Interviewer: The target is a START-like domain-containing protein from Bacteroidota.

Target sequence: MKGSGRNERKVELEYQVNTSPGVLFKRLSTPSGLSEWFANDVNLAGNVFTFMWDGDSKKAELVDKKENKFVRFRWISDKNEAQHHFAFKVTRDELTGEVSLTVTEEINEEEDIDEVISLWNYQIGELKRLIGA

Starting binder: MIITIPFEDDRATVTLETPDGTIRFEMPIDDPLDVRRVTIETDKTYTVGQVVRLVRRIARRRRQ

Backbone model:
């Protein structure tokens, strides 16, 4: 259904999250973890996550994962966004011990990039509040 | 074009990498943000003025 796989823009947002990689990763990679901050409810069937918000839902396929390091999703949509990915990456700086969360999302040229960034800022803020970081 | 924006306290440092060269500048922001760095990779060309407006919109969105 998608045209030539047009992926016009990619945003990457880096946050410091004062917690252990394992604690953070569980909130990024499991239905129960994601339902605590990312969506109101999350179901998993096979490798397809269903995220639910206020009577709306979106599905994403888990396409790649490495325990305590990263998880990568592909949005499943009836729009051009069916090929768009988003990902969470957890890193720990060996010099400082600092734990970072990197959010990456592919967006089309029609999306308001500042709105996408603002929504992630809000959601990561909720995650940080949840884990006390 | 790659736009890289680290945020530190009350400032944003903006680097625009284009095929023709690199432009770098700093600008103040009124409120601290949770995000440490935003990176945008795009085929679209942005002017410096458009990027300044973008950064202001990102910073303003935190307030409400």
């Amino acid at each position: 259904m998608k045209g030539s796989g047009r992926n016009e823009r990619k945003v990457e947002l880096e946050y410091q999250v004062n917690t252990s990689p394992g604690v953070l990763f569980k909130r990024l990679s499991t239905p129960s973890g994601l339902s605590e901050w990312f969506a109101n409810d999350v179901n998993l069937a096979g490798n397809v996550f269903t995220f639910m918000w206020d009577g709306d839902s979106k599905k994403a396929e888990l396409v790649d994962k490495k325990e305590n390091k990263f998880v990568r999703f592909r949005w499943i949509s009836d729009k051009n966004e069916a090929q768009h990915h988003f990902a969470f990456k957890v890193t720990r700086d060996e010099l400082t011990g600092e734990v970072s969360l990197t959010v990456t999302e592919e967006i089309n040229e029609e999306e308001d990039i500042d709105e996408v960034i603002s929504l992630w800022n809000y959601q990561i803020g909720e995650l940080k509040r949840l884990i006390g970081a | 074009m790659i736009i890289t924006i680290p945020f530190e306290d009350d400032r944003a440092t903006v680097t625009l990498e284009t095929p023709d060269g690199t432009i770098r500048f700093e600008m103040p922001i009124d409120d601290p943000l949770d995000v440490r760095r935003v990176t945008i990779e795009t085929d679209k060309t942005y002017t410096v003025g458009q990027v300044v407006r973008l950064v202001r919109r990102i910073a303003r969105r935190r307030r409400q």

Designer: All structures and outcomes here are computed predictions, untested by experiment.

Interviewer: The first round gives the binder isoleucine in place of Val35, glutamate in place of Arg37 and tyrosine in place of Glu41. Val35 rests against the target's Leu13, Tyr15 and Asn121. Arg37 makes a salt bridge and backbone hydrogen bonding with target Glu14, and Glu41 pairs with the backbone of target Lys10. Does the variant hold on more tightly?

Designer: Seemingly not; its predicted grip loosens greatly, and no reliable bound arrangement emerges. Putting a negative charge opposite target Glu14 is a plausible cause, though the three replacements cannot be separated. The starting design remains our reference.

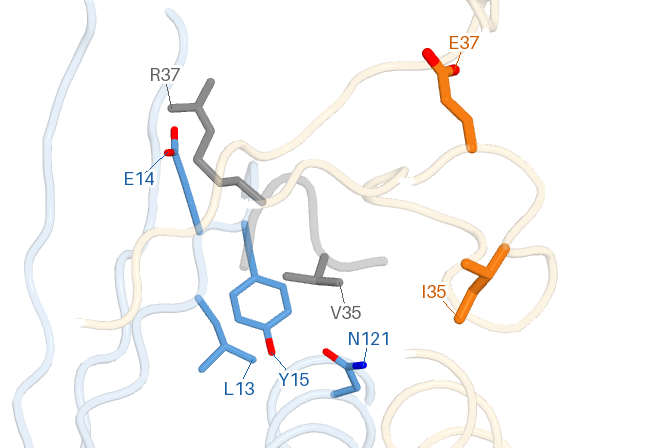
Isoleucine at 35 and glutamate at 37, overlaid on the reference pose near target Leu13, Glu14, Tyr15 and Asn121, with old side chains gray, new ones orange and target residues blue. Here and below, any dashes link polar atoms that lie close in one sampled model; the text goes by what most predictions agree on, which may be fewer bonds.

Interviewer: Next is isoleucine in place of the binder's Thr39, which lies in its fourth strand and hydrogen-bonds to target Glu12 through the backbone. What is the expected outcome?

Designer: Binding is likely improved, and this becomes the reference. Ile39 keeps the backbone pairing and also lies against Glu12. Binder Arg37 gains a salt bridge to that glutamate and binder Ile40 reaches target Ile117, while the binder's Tyr46 and Leu54 lose contact with target Arg9 and Ile113, respectively. Isoleucine suits a strand, as threonine does, but probably covers the glutamate's carbon stem better.

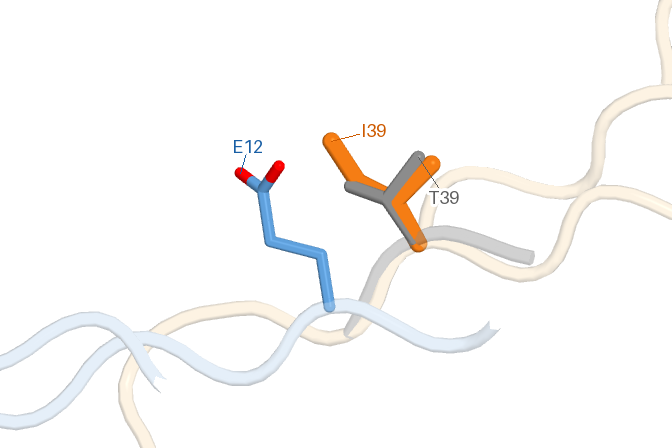
Isoleucine in place of Thr39, beside target Glu12.

Interviewer: In that strand, take asparagine in place of Arg37, tyrosine in place of Ile39 and valine in place of Ile40. Arg37 bridges target Glu12 and Glu14, Ile39 contacts Glu12, and Ile40 touches target Ile113 and Ile117. Briefly, the effect on binding?

Designer: The prediction is severe impairment, with no trustworthy placement on the target. Asparagine cannot form salt bridges and valine offers less hydrophobic surface, but either of these, or the tyrosine, could be responsible.

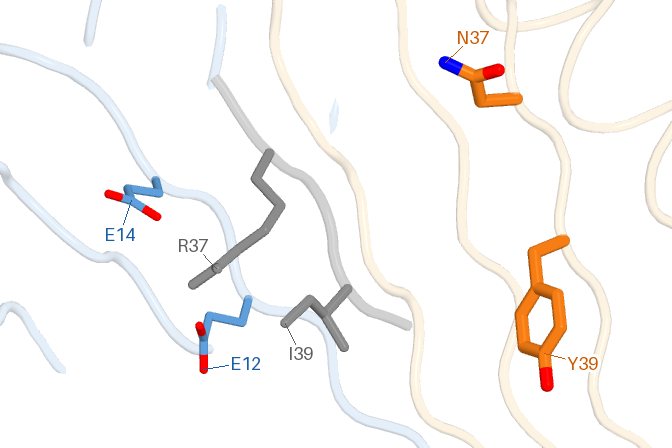
Asparagine at 37 and tyrosine at 39, overlaid on the reference pose near target Glu12 and Glu14.

Interviewer: What verdict would you give threonine in place of Asp43, a binder loop residue lying against the similarly charged Glu8 of the target?

Designer: Neutral; predicted binding is flat, so the reference stands. Thr43 finds no lasting partner, although binder Tyr46 and Leu54 recover their earlier contacts. Perhaps water already softens the repulsion between these loops, leaving little to gain.

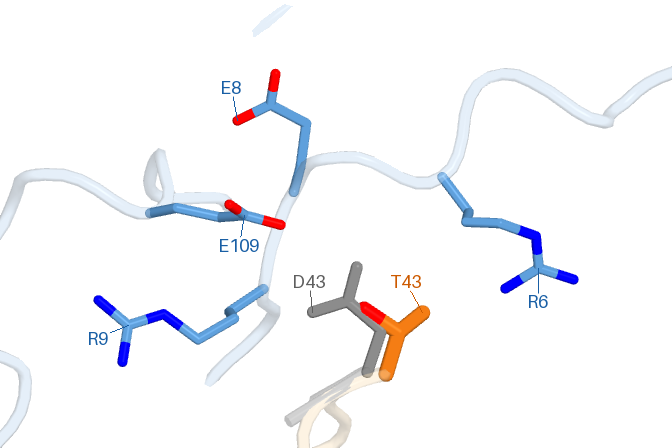
Threonine in place of Asp43, with target Arg6, Glu8, Arg9 and Glu109.

Interviewer: Arg57, in the binder's helix, leans on target Asp114. Should I expect phenylalanine in place of Arg57 to leave binding intact, or change it?

Designer: Expect a change for the worse, so we keep arginine. The ring still touches Asp114, but binder Ile58 no longer does. An acidic partner probably favors a positive side chain over an uncharged ring.

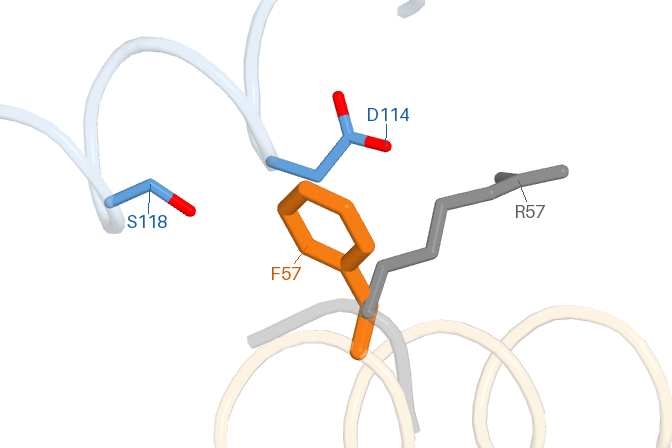
Phenylalanine in place of Arg57, near target Asp114 and Ser118.

Interviewer: The binder's loop residue Lys44 sits near another positive charge, target Arg9. With glycine in place of Lys44, does it hold on more tightly?

Designer: Seemingly not; the modelled grip stays similar, and lysine stays. Gly44 makes no steady contact, while binder Leu54 regains target Ile113. As at position 43, removing a like-charge pairing from this loop appears to matter little.

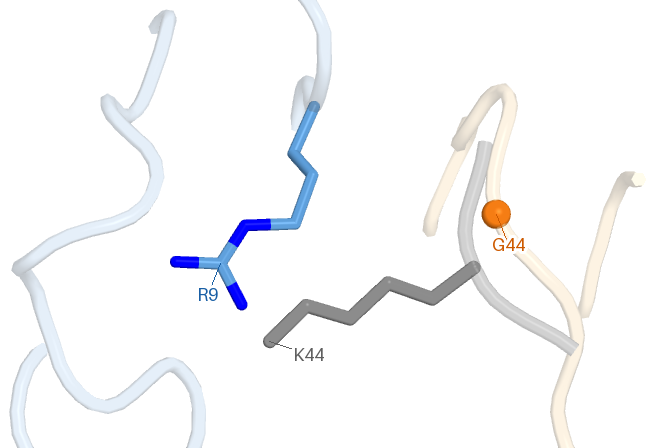
Glycine in place of Lys44, near target Arg9.

Interviewer: Give me the expected result for valine in place of Ile58, where the binder's helix meets target Asp114 and Ile117.

Designer: Likely comparable to the reference, which we retain. Valine reaches both partners. Binder Tyr46 regains target Arg9, binder Leu54 trades target Asp114 for Ile113, and binder Ile40 loses target Ile117. A slightly smaller hydrophobic side chain seems sufficient here.

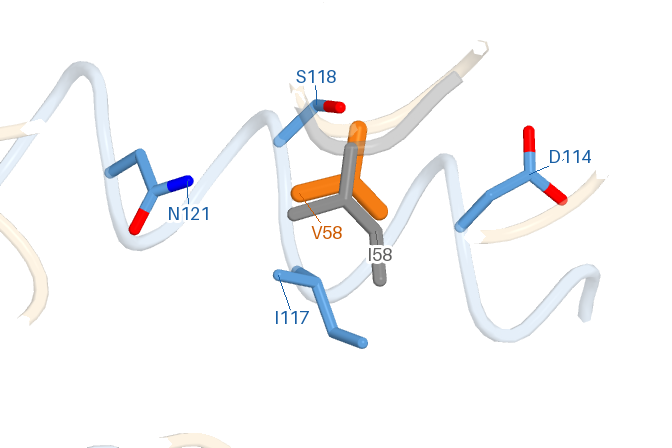
Valine in place of Ile58, with target Asp114, Ile117, Ser118 and Asn121.

Interviewer: The binder's Asp34, in a loop, only grazes target Tyr15, Gly125 and Lys128. In brief, what does asparagine in place of Asp34 do?

Designer: Essentially nothing to predicted binding, and it is not kept. Asn34 settles against Tyr15, but neither that contact nor the lost charge seems important at this edge of the interface.

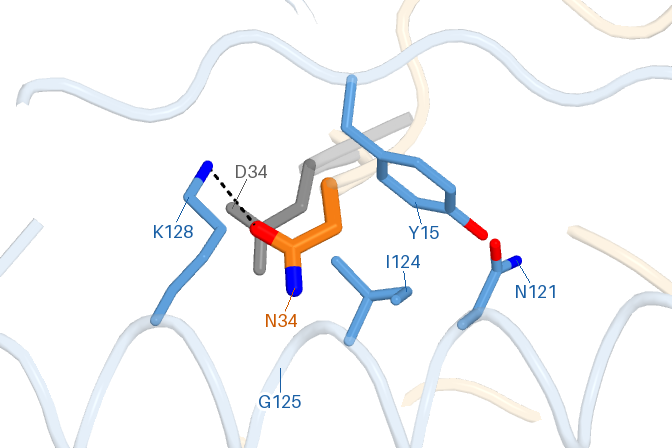
Asparagine in place of Asp34, near target Tyr15, Asn121, Ile124, Gly125 and Lys128.

Interviewer: Your verdict on glycine in place of the binder's Glu41, which pairs with the backbone of target Lys10 and also rests against that residue?

Designer: Strongly unfavorable; predicted binding falls sharply, and the binder has no dependable docked position. Glycine can still make backbone hydrogen bonds, but its flexibility probably destabilizes the strand that presents them. It also has no side chain to lay against the lysine.

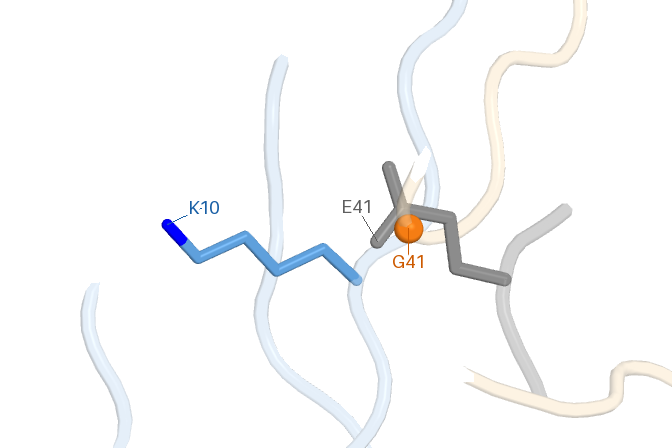
Glycine in place of Glu41, opposite target Lys10.

Interviewer: Now asparagine in place of Arg37 alone, at the binder position bridging target Glu12 and Glu14. Should I expect binding to stay intact or change?

Designer: Expect it to change, much for the worse. Asn37 keeps the backbone pairing with Glu14, but the salt bridges vanish and the binder shifts. Its Val35 leaves target Asn121, and its Val38 and Ile40 leave target Ile117. Arginine's reach and charge appear to anchor the strand. This replacement alone could account for much of the third round's loss.

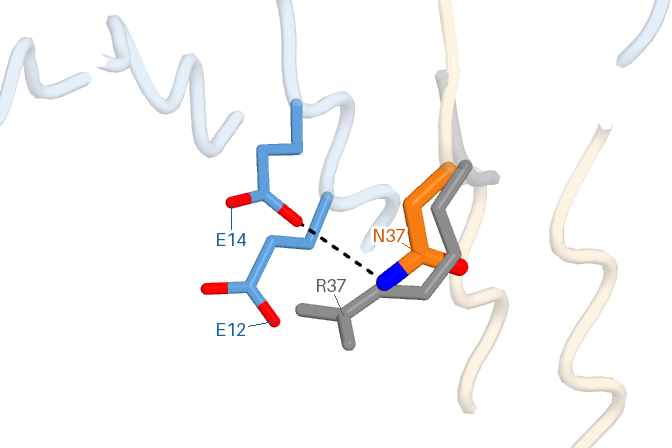
Asparagine in place of Arg37, with target Glu12 and Glu14.

Interviewer: Consider leucine in place of Arg36, tryptophan in place of Arg37 and lysine in place of Arg57. Binder Arg36 pairs with target Glu14, touches Tyr15 and Gln16, and forms a salt bridge with Glu98. The other two meet target Glu12 and Glu14, and Asp114, respectively. Is the grip tighter?

Designer: Seemingly not; it is predicted to be far looser, with no convincing complex. Two hydrophobic side chains now stand where arginines met glutamates, which probably outweighs the conservative lysine, although none is isolated here.

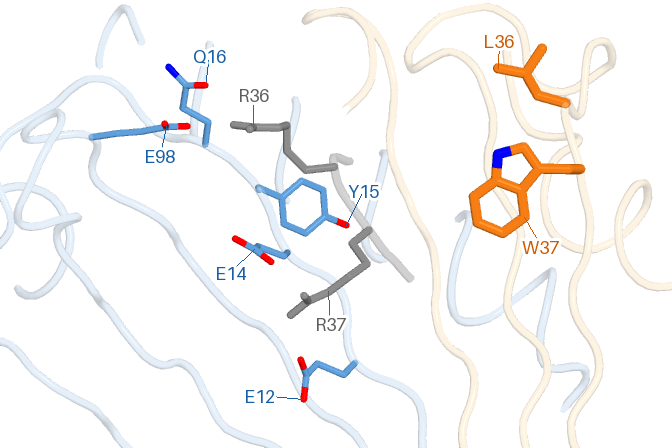
Tryptophan at 37 and leucine at 36, overlaid on the reference pose near target Glu12, Glu14, Tyr15, Gln16 and Glu98.

Interviewer: Next come proline in place of Asp30, threonine in place of Asp34 and leucine in place of Arg62. In the binder's loop, Asp30 has no regular partner and Asp34 skims the target around Tyr15. In its helix, Arg62 touches target Tyr122. How is this expected to compare with the reference?

Designer: Likely improved, and all three carry forward into the new reference. Leu62 nestles against Ile117, Ser118 and Asn121 of the target's helix, and binder Arg61 now meets target Asp114 and Glu115. Pro30 stays clear, and Thr34 just brushes target Tyr15 and Asn121. Binder Val35 gives up Asn121, and binder Val38 loses target Leu13 and Ile117. Better packing between the helices is a plausible explanation, but leucine cannot take sole credit, since proline might also stiffen the loop.

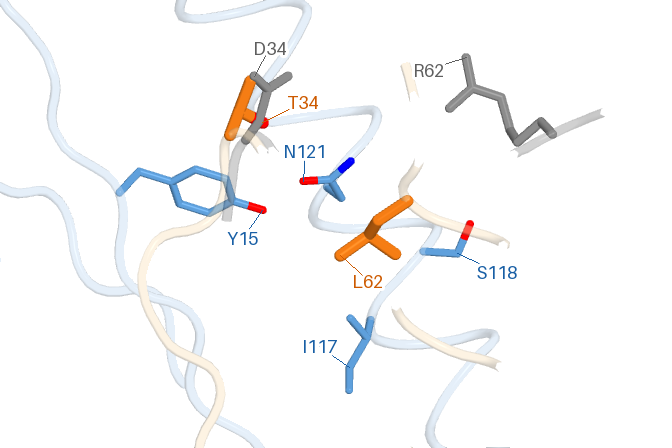
Leucine at 62 and threonine at 34, with the earlier binder overlaid on the variant's pose, near target Tyr15, Ile117, Ser118 and Asn121.

Interviewer: Briefly, what about glutamate in place of Gly49, a binder helix residue with no steady target contact?

Designer: No appreciable predicted effect, so glycine remains. Glutamate generally suits helices better, but it has no target partner here either.

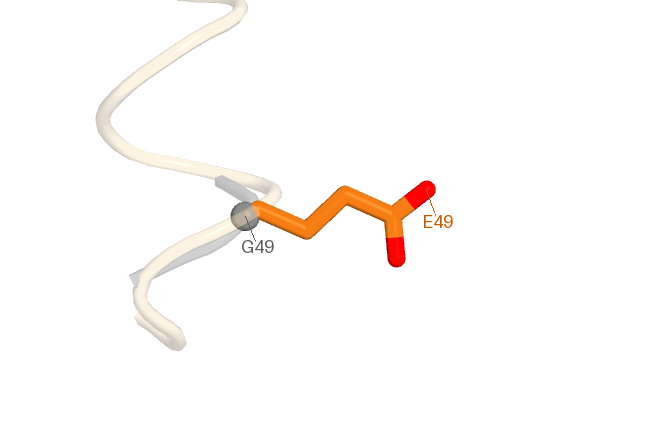
Glutamate in place of Gly49, with no target residue close enough to draw.

Interviewer: Back in the binder's strand, try aspartate in place of Ile40, glutamine in place of Glu41 and aspartate in place of Thr42. They contact target Ile113, Lys10 and Arg9, respectively. Your verdict?

Designer: Very unfavorable; computed binding drops steeply, and no credible binding mode is left. Aspartate is a poor strand former, and at 40 it would press a charge against hydrophobic Ile113. That is a reasonable suspicion, though the blame may be shared.

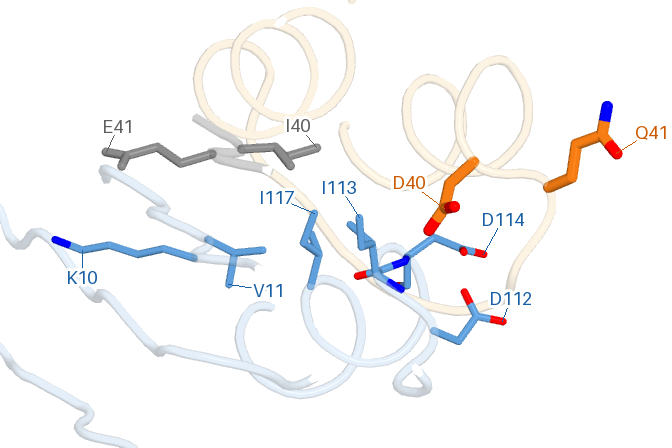
Aspartate at 40 and glutamine at 41, overlaid on the reference pose near target Lys10, Val11, Ile113, Asp114 and Ile117.

Interviewer: Arg53, in the binder's helix, has no consistent contact with the target. Would glutamate in place of Arg53 preserve binding or alter it?

Designer: It should leave predicted binding intact, and the reference is unchanged. Glu53 also stays off the target, which probably explains why even a charge reversal is tolerated.

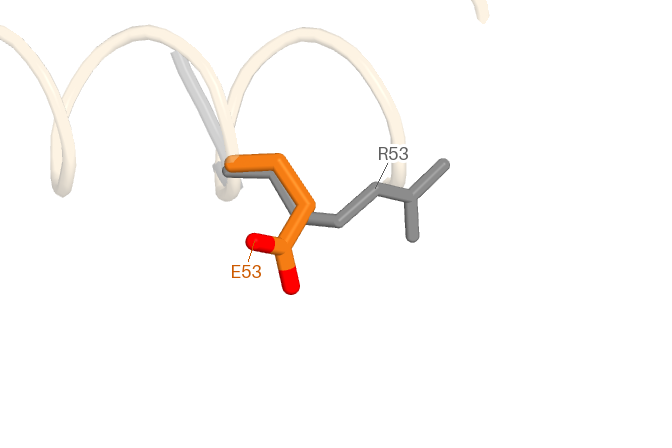
Glutamate in place of Arg53, with no target residue within drawing range.

Interviewer: Take isoleucine in place of Arg36, lysine in place of Arg37 and tryptophan in place of Ile40. The binder's arginines engage the target's glutamates at 12, 14 and 98, and its Ile40 touches target Ile113. Does this hold more tightly?

Designer: Seemingly not; the modelled grip weakens drastically, and the binder's placement becomes uncertain. Isoleucine forfeits salt bridges and tryptophan may crowd the interface. Lysine preserves the charge at 37, but this combination cannot tell us whether it would serve alone.

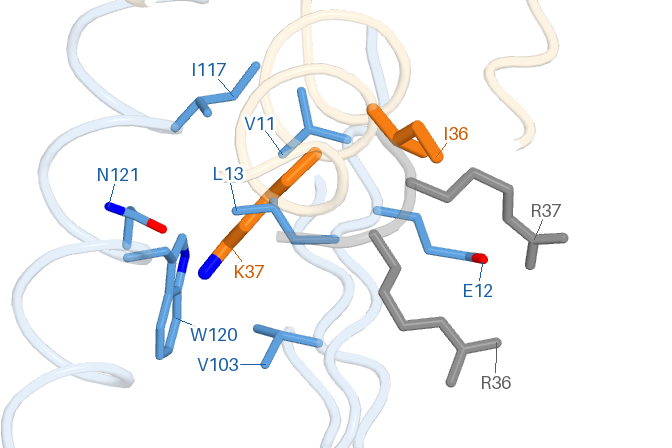
Isoleucine at 36 and lysine at 37, overlaid on the reference pose near target Val11, Glu12, Leu13, Ile117, Trp120 and Asn121.

Interviewer: What is expected from glycine in place of Arg36? Besides backbone pairing with target Glu14, this binder arginine forms salt bridges with Glu14 and Glu98, touches Gln16 and hydrogen-bonds to Ser100.

Designer: Binding is likely impaired, so arginine stays. Only the backbone pairing survives, and binder Arg37 loses its bridge to target Glu12. The side chain appears to add grip and help position its neighbor, though the predicted cost is smaller than for asparagine at 37.

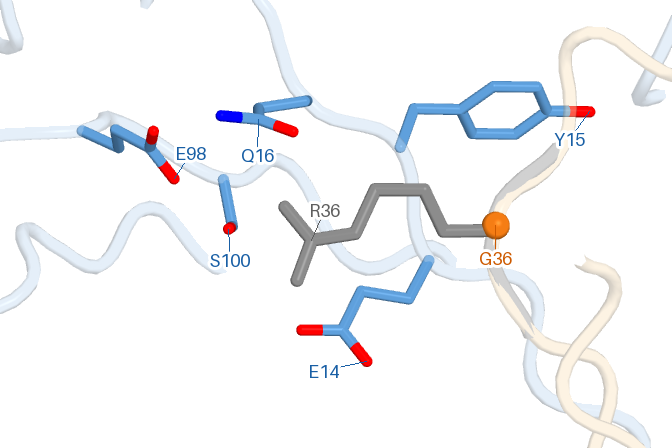
Glycine in place of Arg36, with target Glu14, Tyr15, Gln16, Glu98 and Ser100.

Interviewer: Which design comes out best overall?

Designer: The one carrying Pro30, Thr34, Ile39 and Leu62. It is predicted to bind better than the start, with a confidently modelled interface.

Final binder: MIITIPFEDDRATVTLETPDGTIRFEMPIPDPLTVRRVIIETDKTYTVGQVVRLVRRIARRLRQ

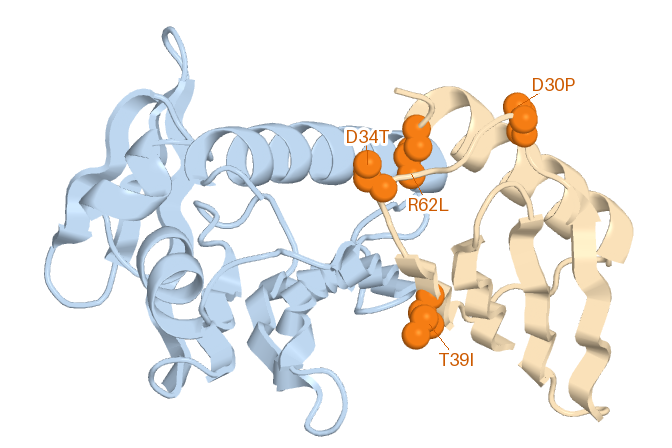
The whole final complex, with the target pale blue, the binder pale orange and side chains that differ from the start as orange spheres.

Interviewer: What does this target want from a binder?

Designer: The predictions favor a binder strand that pairs with the backbone of target Lys10, Glu12 and Glu14. On that strand, they favor arginines at 36 and 37 facing the target's glutamates, isoleucine at 39 against Glu12, and glutamate over glycine at 41. A hydrophobic residue at 40 appears to suit target Ile113, though it changed only in combinations.

Against the target's helix, they favor arginine at binder position 57 beside Asp114, and isoleucine or valine at 58 beside Ile117. The best model adds support there from the binder's Arg61 and Leu62. Binder positions 34, 43, 44, 49 and 53 tolerate the replacements tried.

The predictions argue against stripping positive charge from binder positions 36, 37 or 57, putting glycine into the pairing strand, or changing several of that strand's contacts at once.